# Editing a minibinder against a bacterial cupin

The target was a bacterial Cupin 2 conserved barrel domain protein.

Target sequence: MAVKEMKKIPVQPVSVGKGAFIQILIGAEEAPHFFMRRFIIEPKGHIPKHTNTVEHEQLVLRGKGRIGIGDEIFTVKKDDVLFIPANMPHWYENIGDEPFEFLCLIPNKEDKMQLLD

Starting binder sequence: NKIKKKKEKKMKEMIKMLKKMIKMIKEKAKEVEKSKQKIKKSRESGDEKETKKDVRDFIQDVEVLARMIENLMNMVENLIEVFFENN

All structures and binding effects here were predicted by computation, and none should be taken as an experimental finding.

## N1S

We began at the binder's tip, where Asn1, a loop residue with no lasting target contact, became serine. Predicted binding was essentially unchanged. Serine also stayed clear of the target, and the starting sequence remained the best design so far.

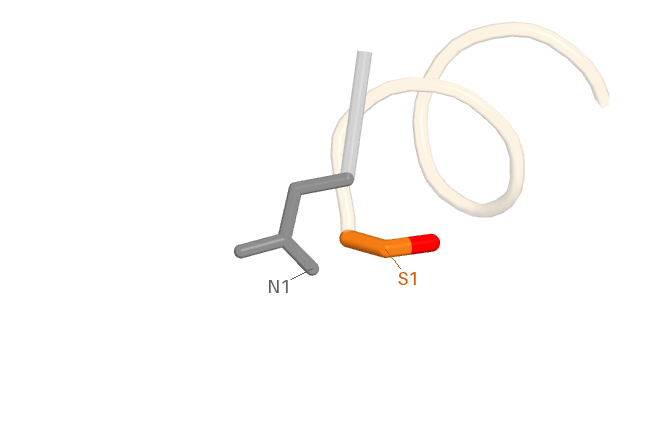
N1S, with the old side chain in gray and the new in orange; target residues, blue in other close-ups, were too distant to draw. Only one of the repeated predictions is pictured each time, with dashes for its possible hydrogen bonds; the text counts only contacts that most of the models share.

## R67E

On the binder's second helix, Arg67 formed a salt bridge with target Glu42 and rested against target Pro99. What happened when it became glutamate? The modelled interaction got much weaker. No reliable pose emerged, plausibly because an attraction had become a repulsion between two acids.

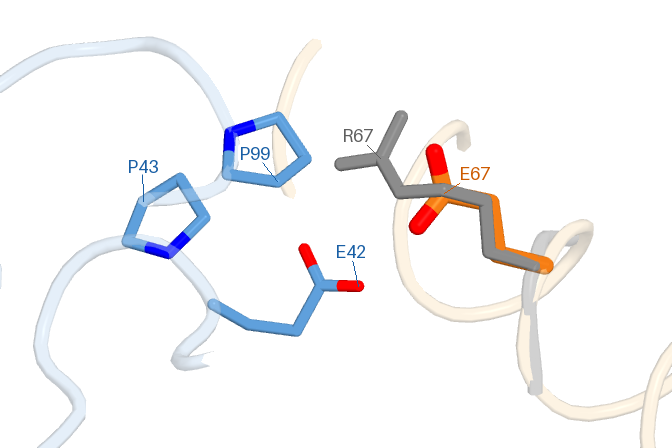
R67E beside target Glu42, Pro43 and Pro99.

## M24R/M68F

This mutant replaced two binder methionines with arginine and phenylalanine. Both had touched target Phe21, and Met24 also reached target Pro13. The pair was predicted to diminish binding, and its placement was uncertain. Either charge or rigid bulk may have disturbed this nonpolar patch.

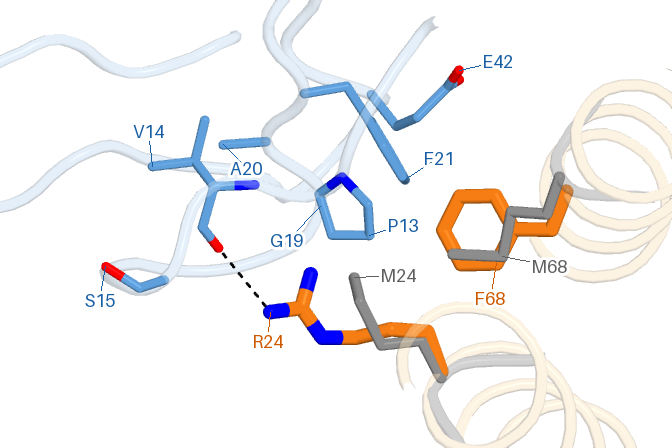
M24R/M68F among target residues including Pro13, Phe21 and Glu42.

## N71D

Binder Asn71, which lay against target Val11, became aspartate. This mutant underperformed in silico and yielded no trustworthy pose. The two side chains have nearly the same shape, so the likely cost was placing a charge beside a hydrophobic residue.

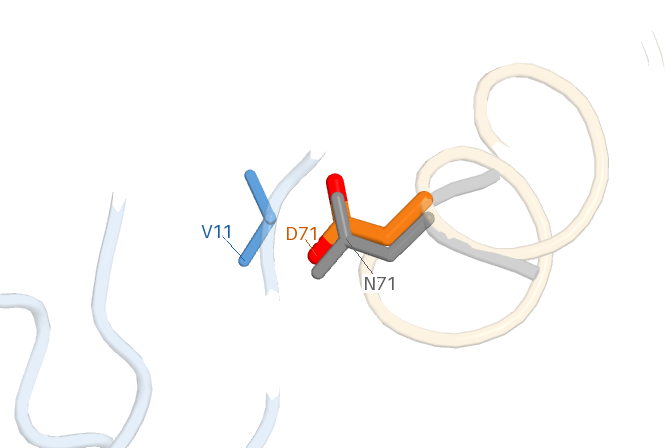
N71D next to target Val11.

## M17Y

Over on the binder's first helix, tyrosine replaced Met17, a neighbour of target Pro13. The edit was predicted to be harmless, but offered no gain and was not kept. The ring touched target Gln12 and Pro13, while binder Asn74 lost its hydrogen bond to the backbone of target Lys7.

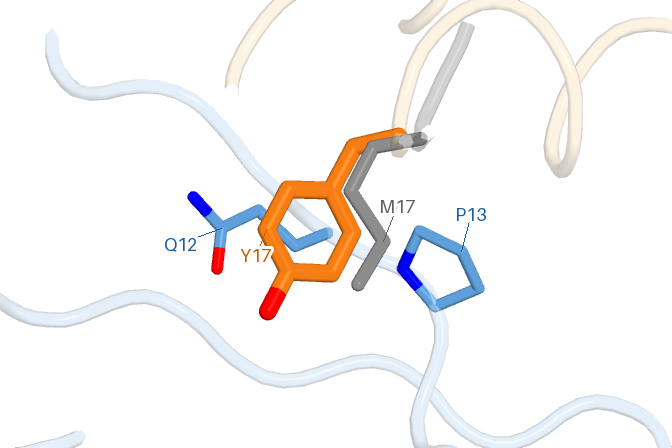
M17Y with target Gln12 and Pro13.

## K20V/V64H

Here binder Lys20, which leaned on target Pro13, became valine, and binder Val64, set against target Glu42 and Pro43, became histidine. Together they were predicted to be very harmful. The binder could not be placed reliably. Histidine may have been too large, although neither edit was tested alone.

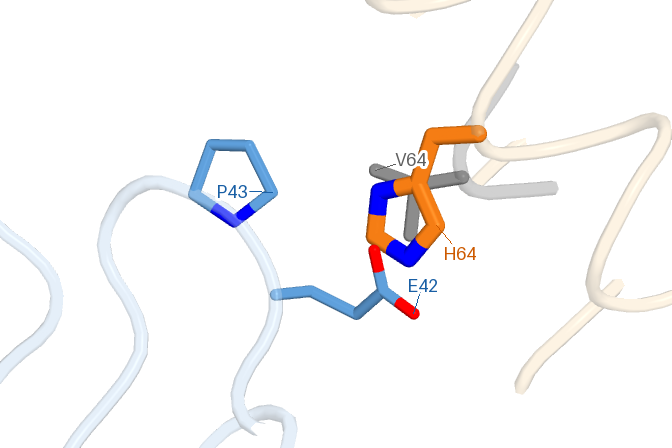
V64H beside target Glu42 and Pro43.

## R67Y

Next, tyrosine took the place of binder Arg67, the partner of target Glu42 and Pro99. Predicted binding diminished sharply, with no dependable pose. An aromatic ring can stack on proline, but presumably could not make up for the missing positive charge.

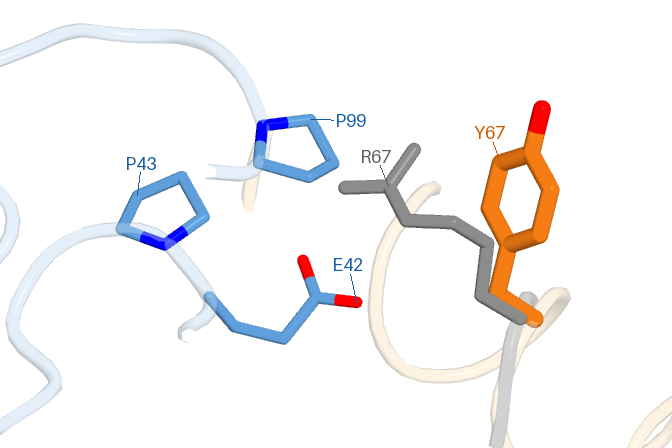
R67Y near target Glu42, Pro43 and Pro99.

## N78M

Binder Asn78, in contact with target Pro10, became methionine. The modelled interaction stayed about as strong, and the edit was set aside. Methionine met the same proline, suggesting that extra hydrophobicity bought little here.

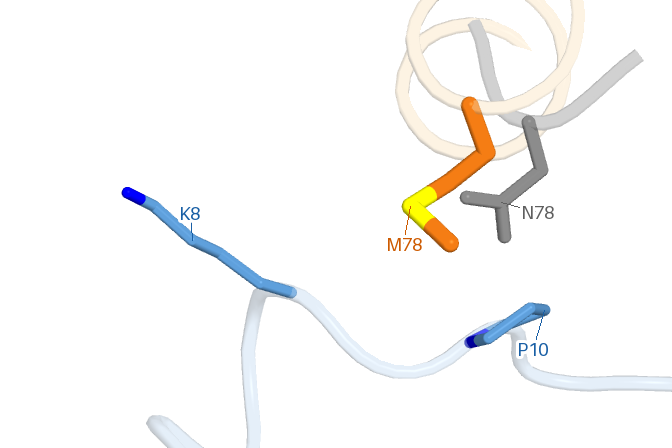
N78M with target Lys8 and Pro10.

## K20L/M21D

Leucine and aspartate replaced binder Lys20 and Met21. Both old residues touched target Pro13, and the methionine also met target Phe21. In silico, the mutant underperformed badly, and its pose was unresolved. Burying an acid against two nonpolar rings seemed the likelier problem, though the edits were not separated.

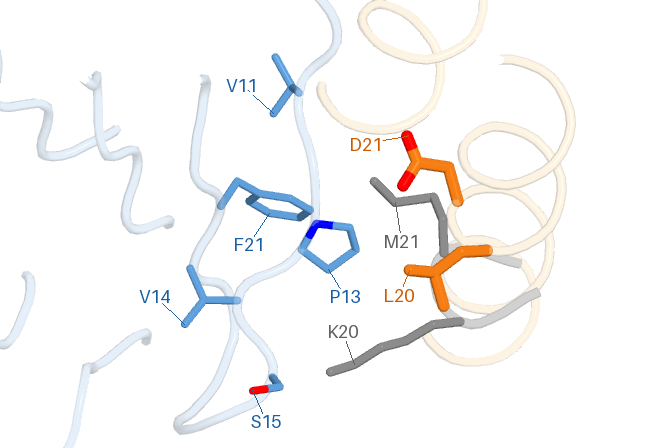
K20L/M21D among target residues including Val11, Pro13 and Phe21.

## D61K

Binder Asp61 made a salt bridge with target Lys44. What did a lysine do in its place? It was predicted to be very harmful. No convincing pose was found, probably because two positive charges would have faced each other.

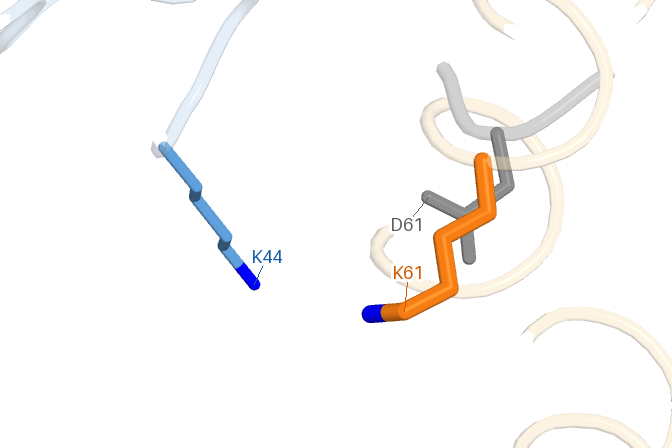
D61K next to target Lys44.

## K20V/Q60H

Valine again replaced binder Lys20 beside target Pro13. This time histidine replaced binder Gln60, which touched target Pro43 and hydrogen-bonded to target Asp97. The modelled interaction became far weaker, leaving no reliable structure to inspect. The ring may have fitted poorly against the target loop, but valine could also have contributed.

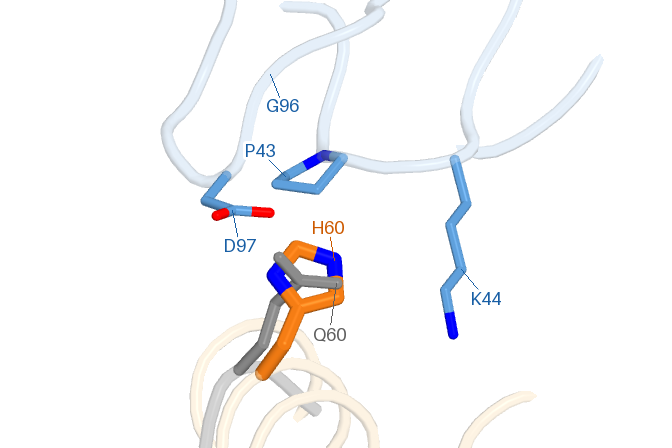
Q60H with target Pro43, Lys44, Gly96 and Asp97.

## R67N

We returned to binder Arg67, beside target Glu42 and Pro99, now with asparagine. This was predicted to diminish binding greatly, and the pose was again uncertain. Acidic, aromatic and small polar replacements had all fared alike, pointing to a need for arginine's positive charge and reach.

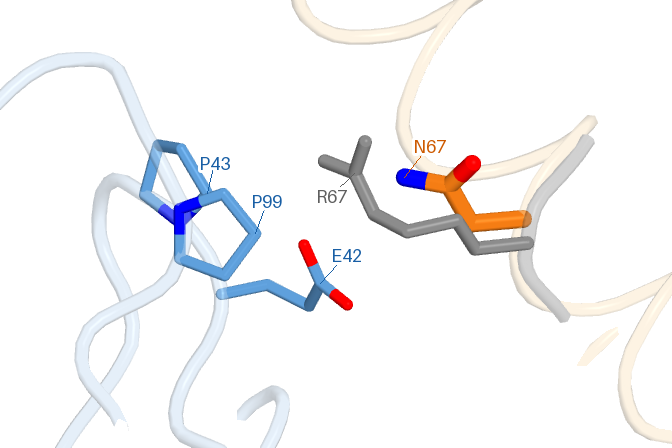
R67N beside target Glu42, Pro43 and Pro99.

## Q60T

Binder Gln60, with its contact to target Pro43 and hydrogen bond to target Asp97, now became threonine. The edit was predicted to boost binding, and this mutant became the best design so far. Threonine kept the proline contact but lost the hydrogen bond, and the bond from binder Asn74 to target Lys7 went too. The contacts therefore did not explain the gain; perhaps a shorter side chain fitted more easily.

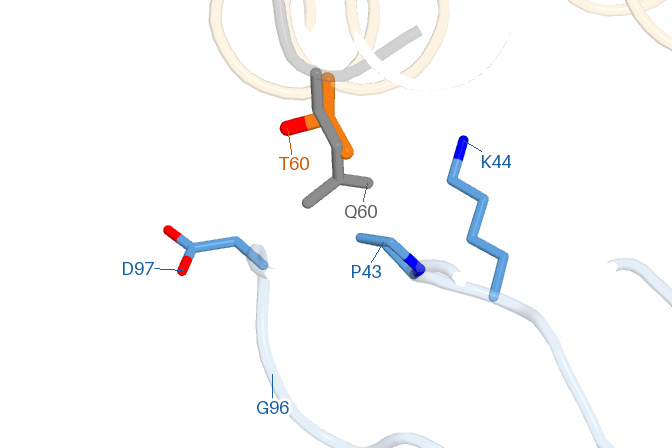
Q60T near target Pro43, Lys44, Gly96 and Asp97.

## V64A

With Thr60 in place, binder Val64, which touched target Glu42 and Pro43, became alanine. The modelled interaction got stronger, so this edit was carried forward too. Alanine retained only the Glu42 contact, but binder Met24 now reached target Gly19, and binder Thr60 met target Asp97. Removing bulk may have let the helices settle more snugly.

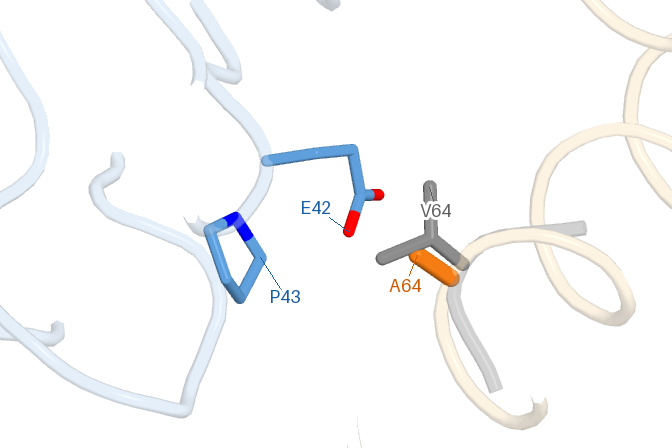
V64A beside target Glu42 and Pro43.

## K20I/R56K

In the best design so far, binder Lys20 touched target Pro13 and Ser15, and binder Arg56 formed a salt bridge with target Asp97. They became isoleucine and lysine. The mutant outperformed that design by a wide margin in silico, and both edits were kept.

Ile20 rested on target Pro13, while Lys56 had no persistent partner. Binder Met21 and Met75 picked up contacts with target Pro13 and Gln12, respectively. Better nonpolar packing around the proline was a plausible reason, but neither edit could be credited alone.

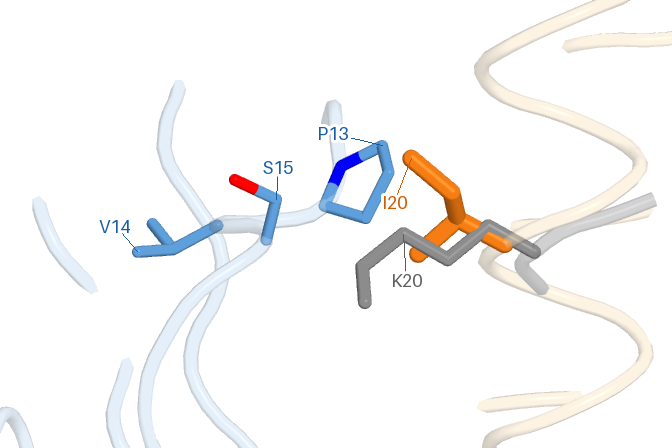
K20I with target Pro13, Val14 and Ser15.

## E31R/N71P

By now, binder Glu31 formed a salt bridge with target Lys18, and binder Asn71 touched target Val11 and Phe21. Arginine and proline replaced them. The combination was predicted to be very harmful and gave no dependable pose. Either edit could have been responsible, since one reversed a paired charge and the other put proline inside a helix.

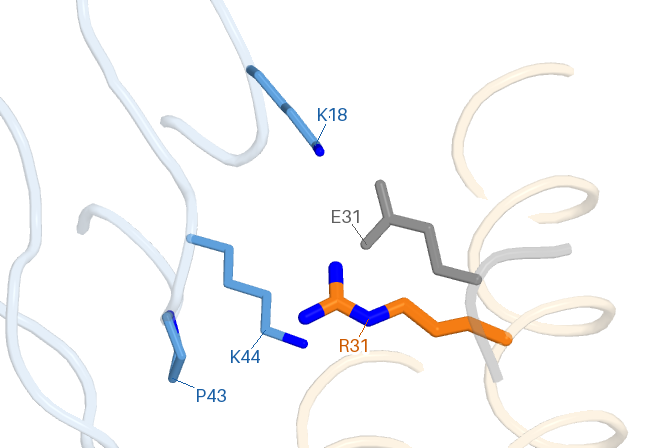
E31R near target Lys18, Pro43 and Lys44.

## M17D/M24Y

Aspartate replaced binder Met17, which lay against target Gln12 and Pro13, and tyrosine replaced binder Met24, which met target Gly19 and Phe21. Predicted binding diminished steeply.

Yet Tyr24 spread across target Pro13 and Gly17 through Phe21, hydrogen-bonding to the backbone of target Val14 and Gly17, and binder Ile20 gained target Ser15. Asp17 kept the proline contact, but both it and binder Met75 lost target Gln12. The cost of burying an acid or accommodating the ring may have outweighed the added contacts.

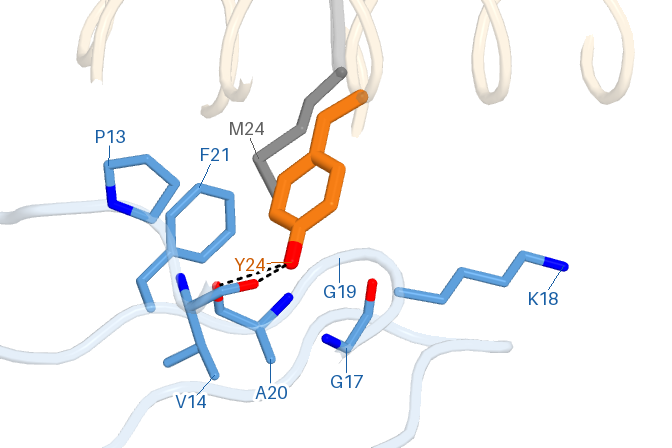
M24Y among target residues including Pro13, Val14, Gly17 and Phe21.

## K5R

Binder Lys5, early in the first helix and without a regular target partner, became arginine. The swap was predicted to be harmless, with no benefit, and was not retained. Arginine likewise found no partner, which probably explained the indifference.

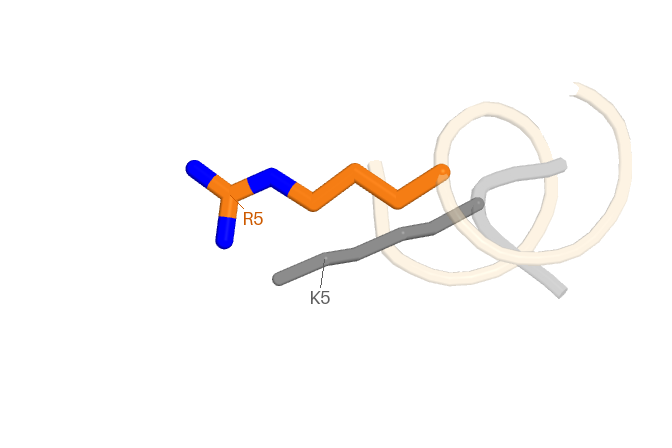
K5R, with no target residue near enough to draw.

## M24Y/N71I

Tyrosine again replaced binder Met24, beside target Gly19 and Phe21, while isoleucine replaced binder Asn71, beside target Val11 and Phe21. The modelled interaction got weaker, and neither edit was kept.

Ile71 held the same partners, and Tyr24 again covered the target loop, now bonding to the backbone of Val14 and Val16. Binder Ile20 gained target Ser15, binder Lys28 bonded to the backbone of target Pro43, and binder Met75 moved from target Gln12 to Pro13. These contacts did not explain the decline. Tyrosine, shared by two underperforming mutants, was a suspect, but was never tested alone.

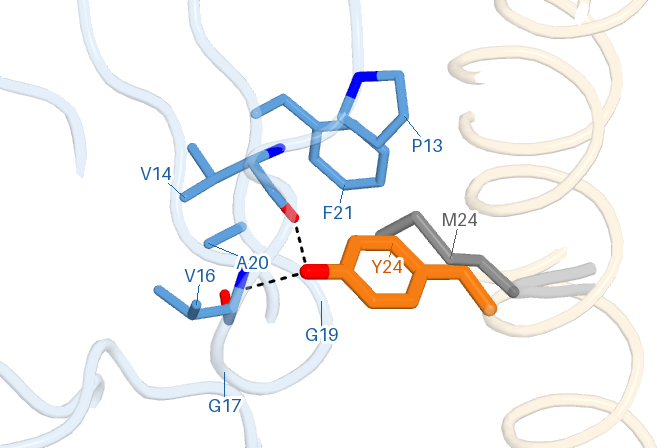
M24Y with target residues including Pro13, Val14, Val16 and Phe21.

## Q60T/V64A/K20I/R56K

The overall best design carried these four edits and far outperformed the start in silico, with a confidently modelled interface.

Final binder sequence: NKIKKKKEKKMKEMIKMLKIMIKMIKEKAKEVEKSKQKIKKSRESGDEKETKKDVKDFITDVEALARMIENLMNMVENLIEVFFENN

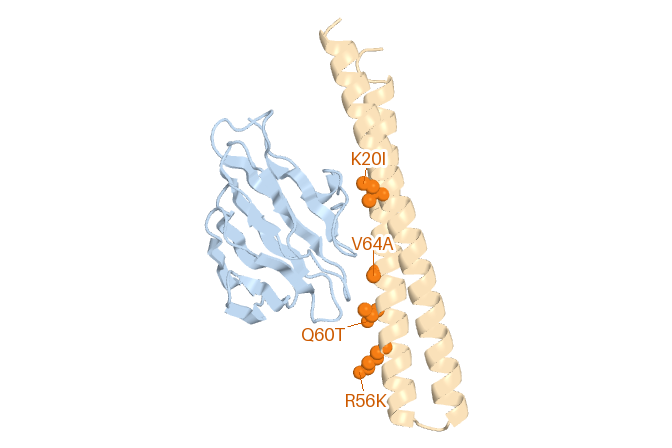
The whole final complex, with the target in pale blue, the binder in pale orange and the side chains that differed from the start as orange spheres.

So what did this target want? The predictions favored a nonpolar surface over target Pro13 and Phe21, supplied by binder Met17, Ile20, Met21, Met24 and Met68. They also favored complementary charges, most clearly binder Arg67 against target Glu42 and binder Asp61 against target Lys44. Binder Glu31 and Asp57 added salt bridges to target Lys18 and Lys44, though neither was tested alone. Near target Glu42 and Pro43, small side chains did best: threonine at binder position 60 and alanine at 64. Beside target Val11, nothing tried improved on the binder's neutral Asn71.

The predictions argued against replacing binder Arg67, reversing the charge at 61 or putting an acid at 71. Paired edits also cautioned, less firmly, against charges at binder positions 17, 21 and 24, histidine at 60 or 64, tyrosine at 24 and proline within the second helix. Overall, they appeared to favor a close fit with matched charges over simply adding contacts.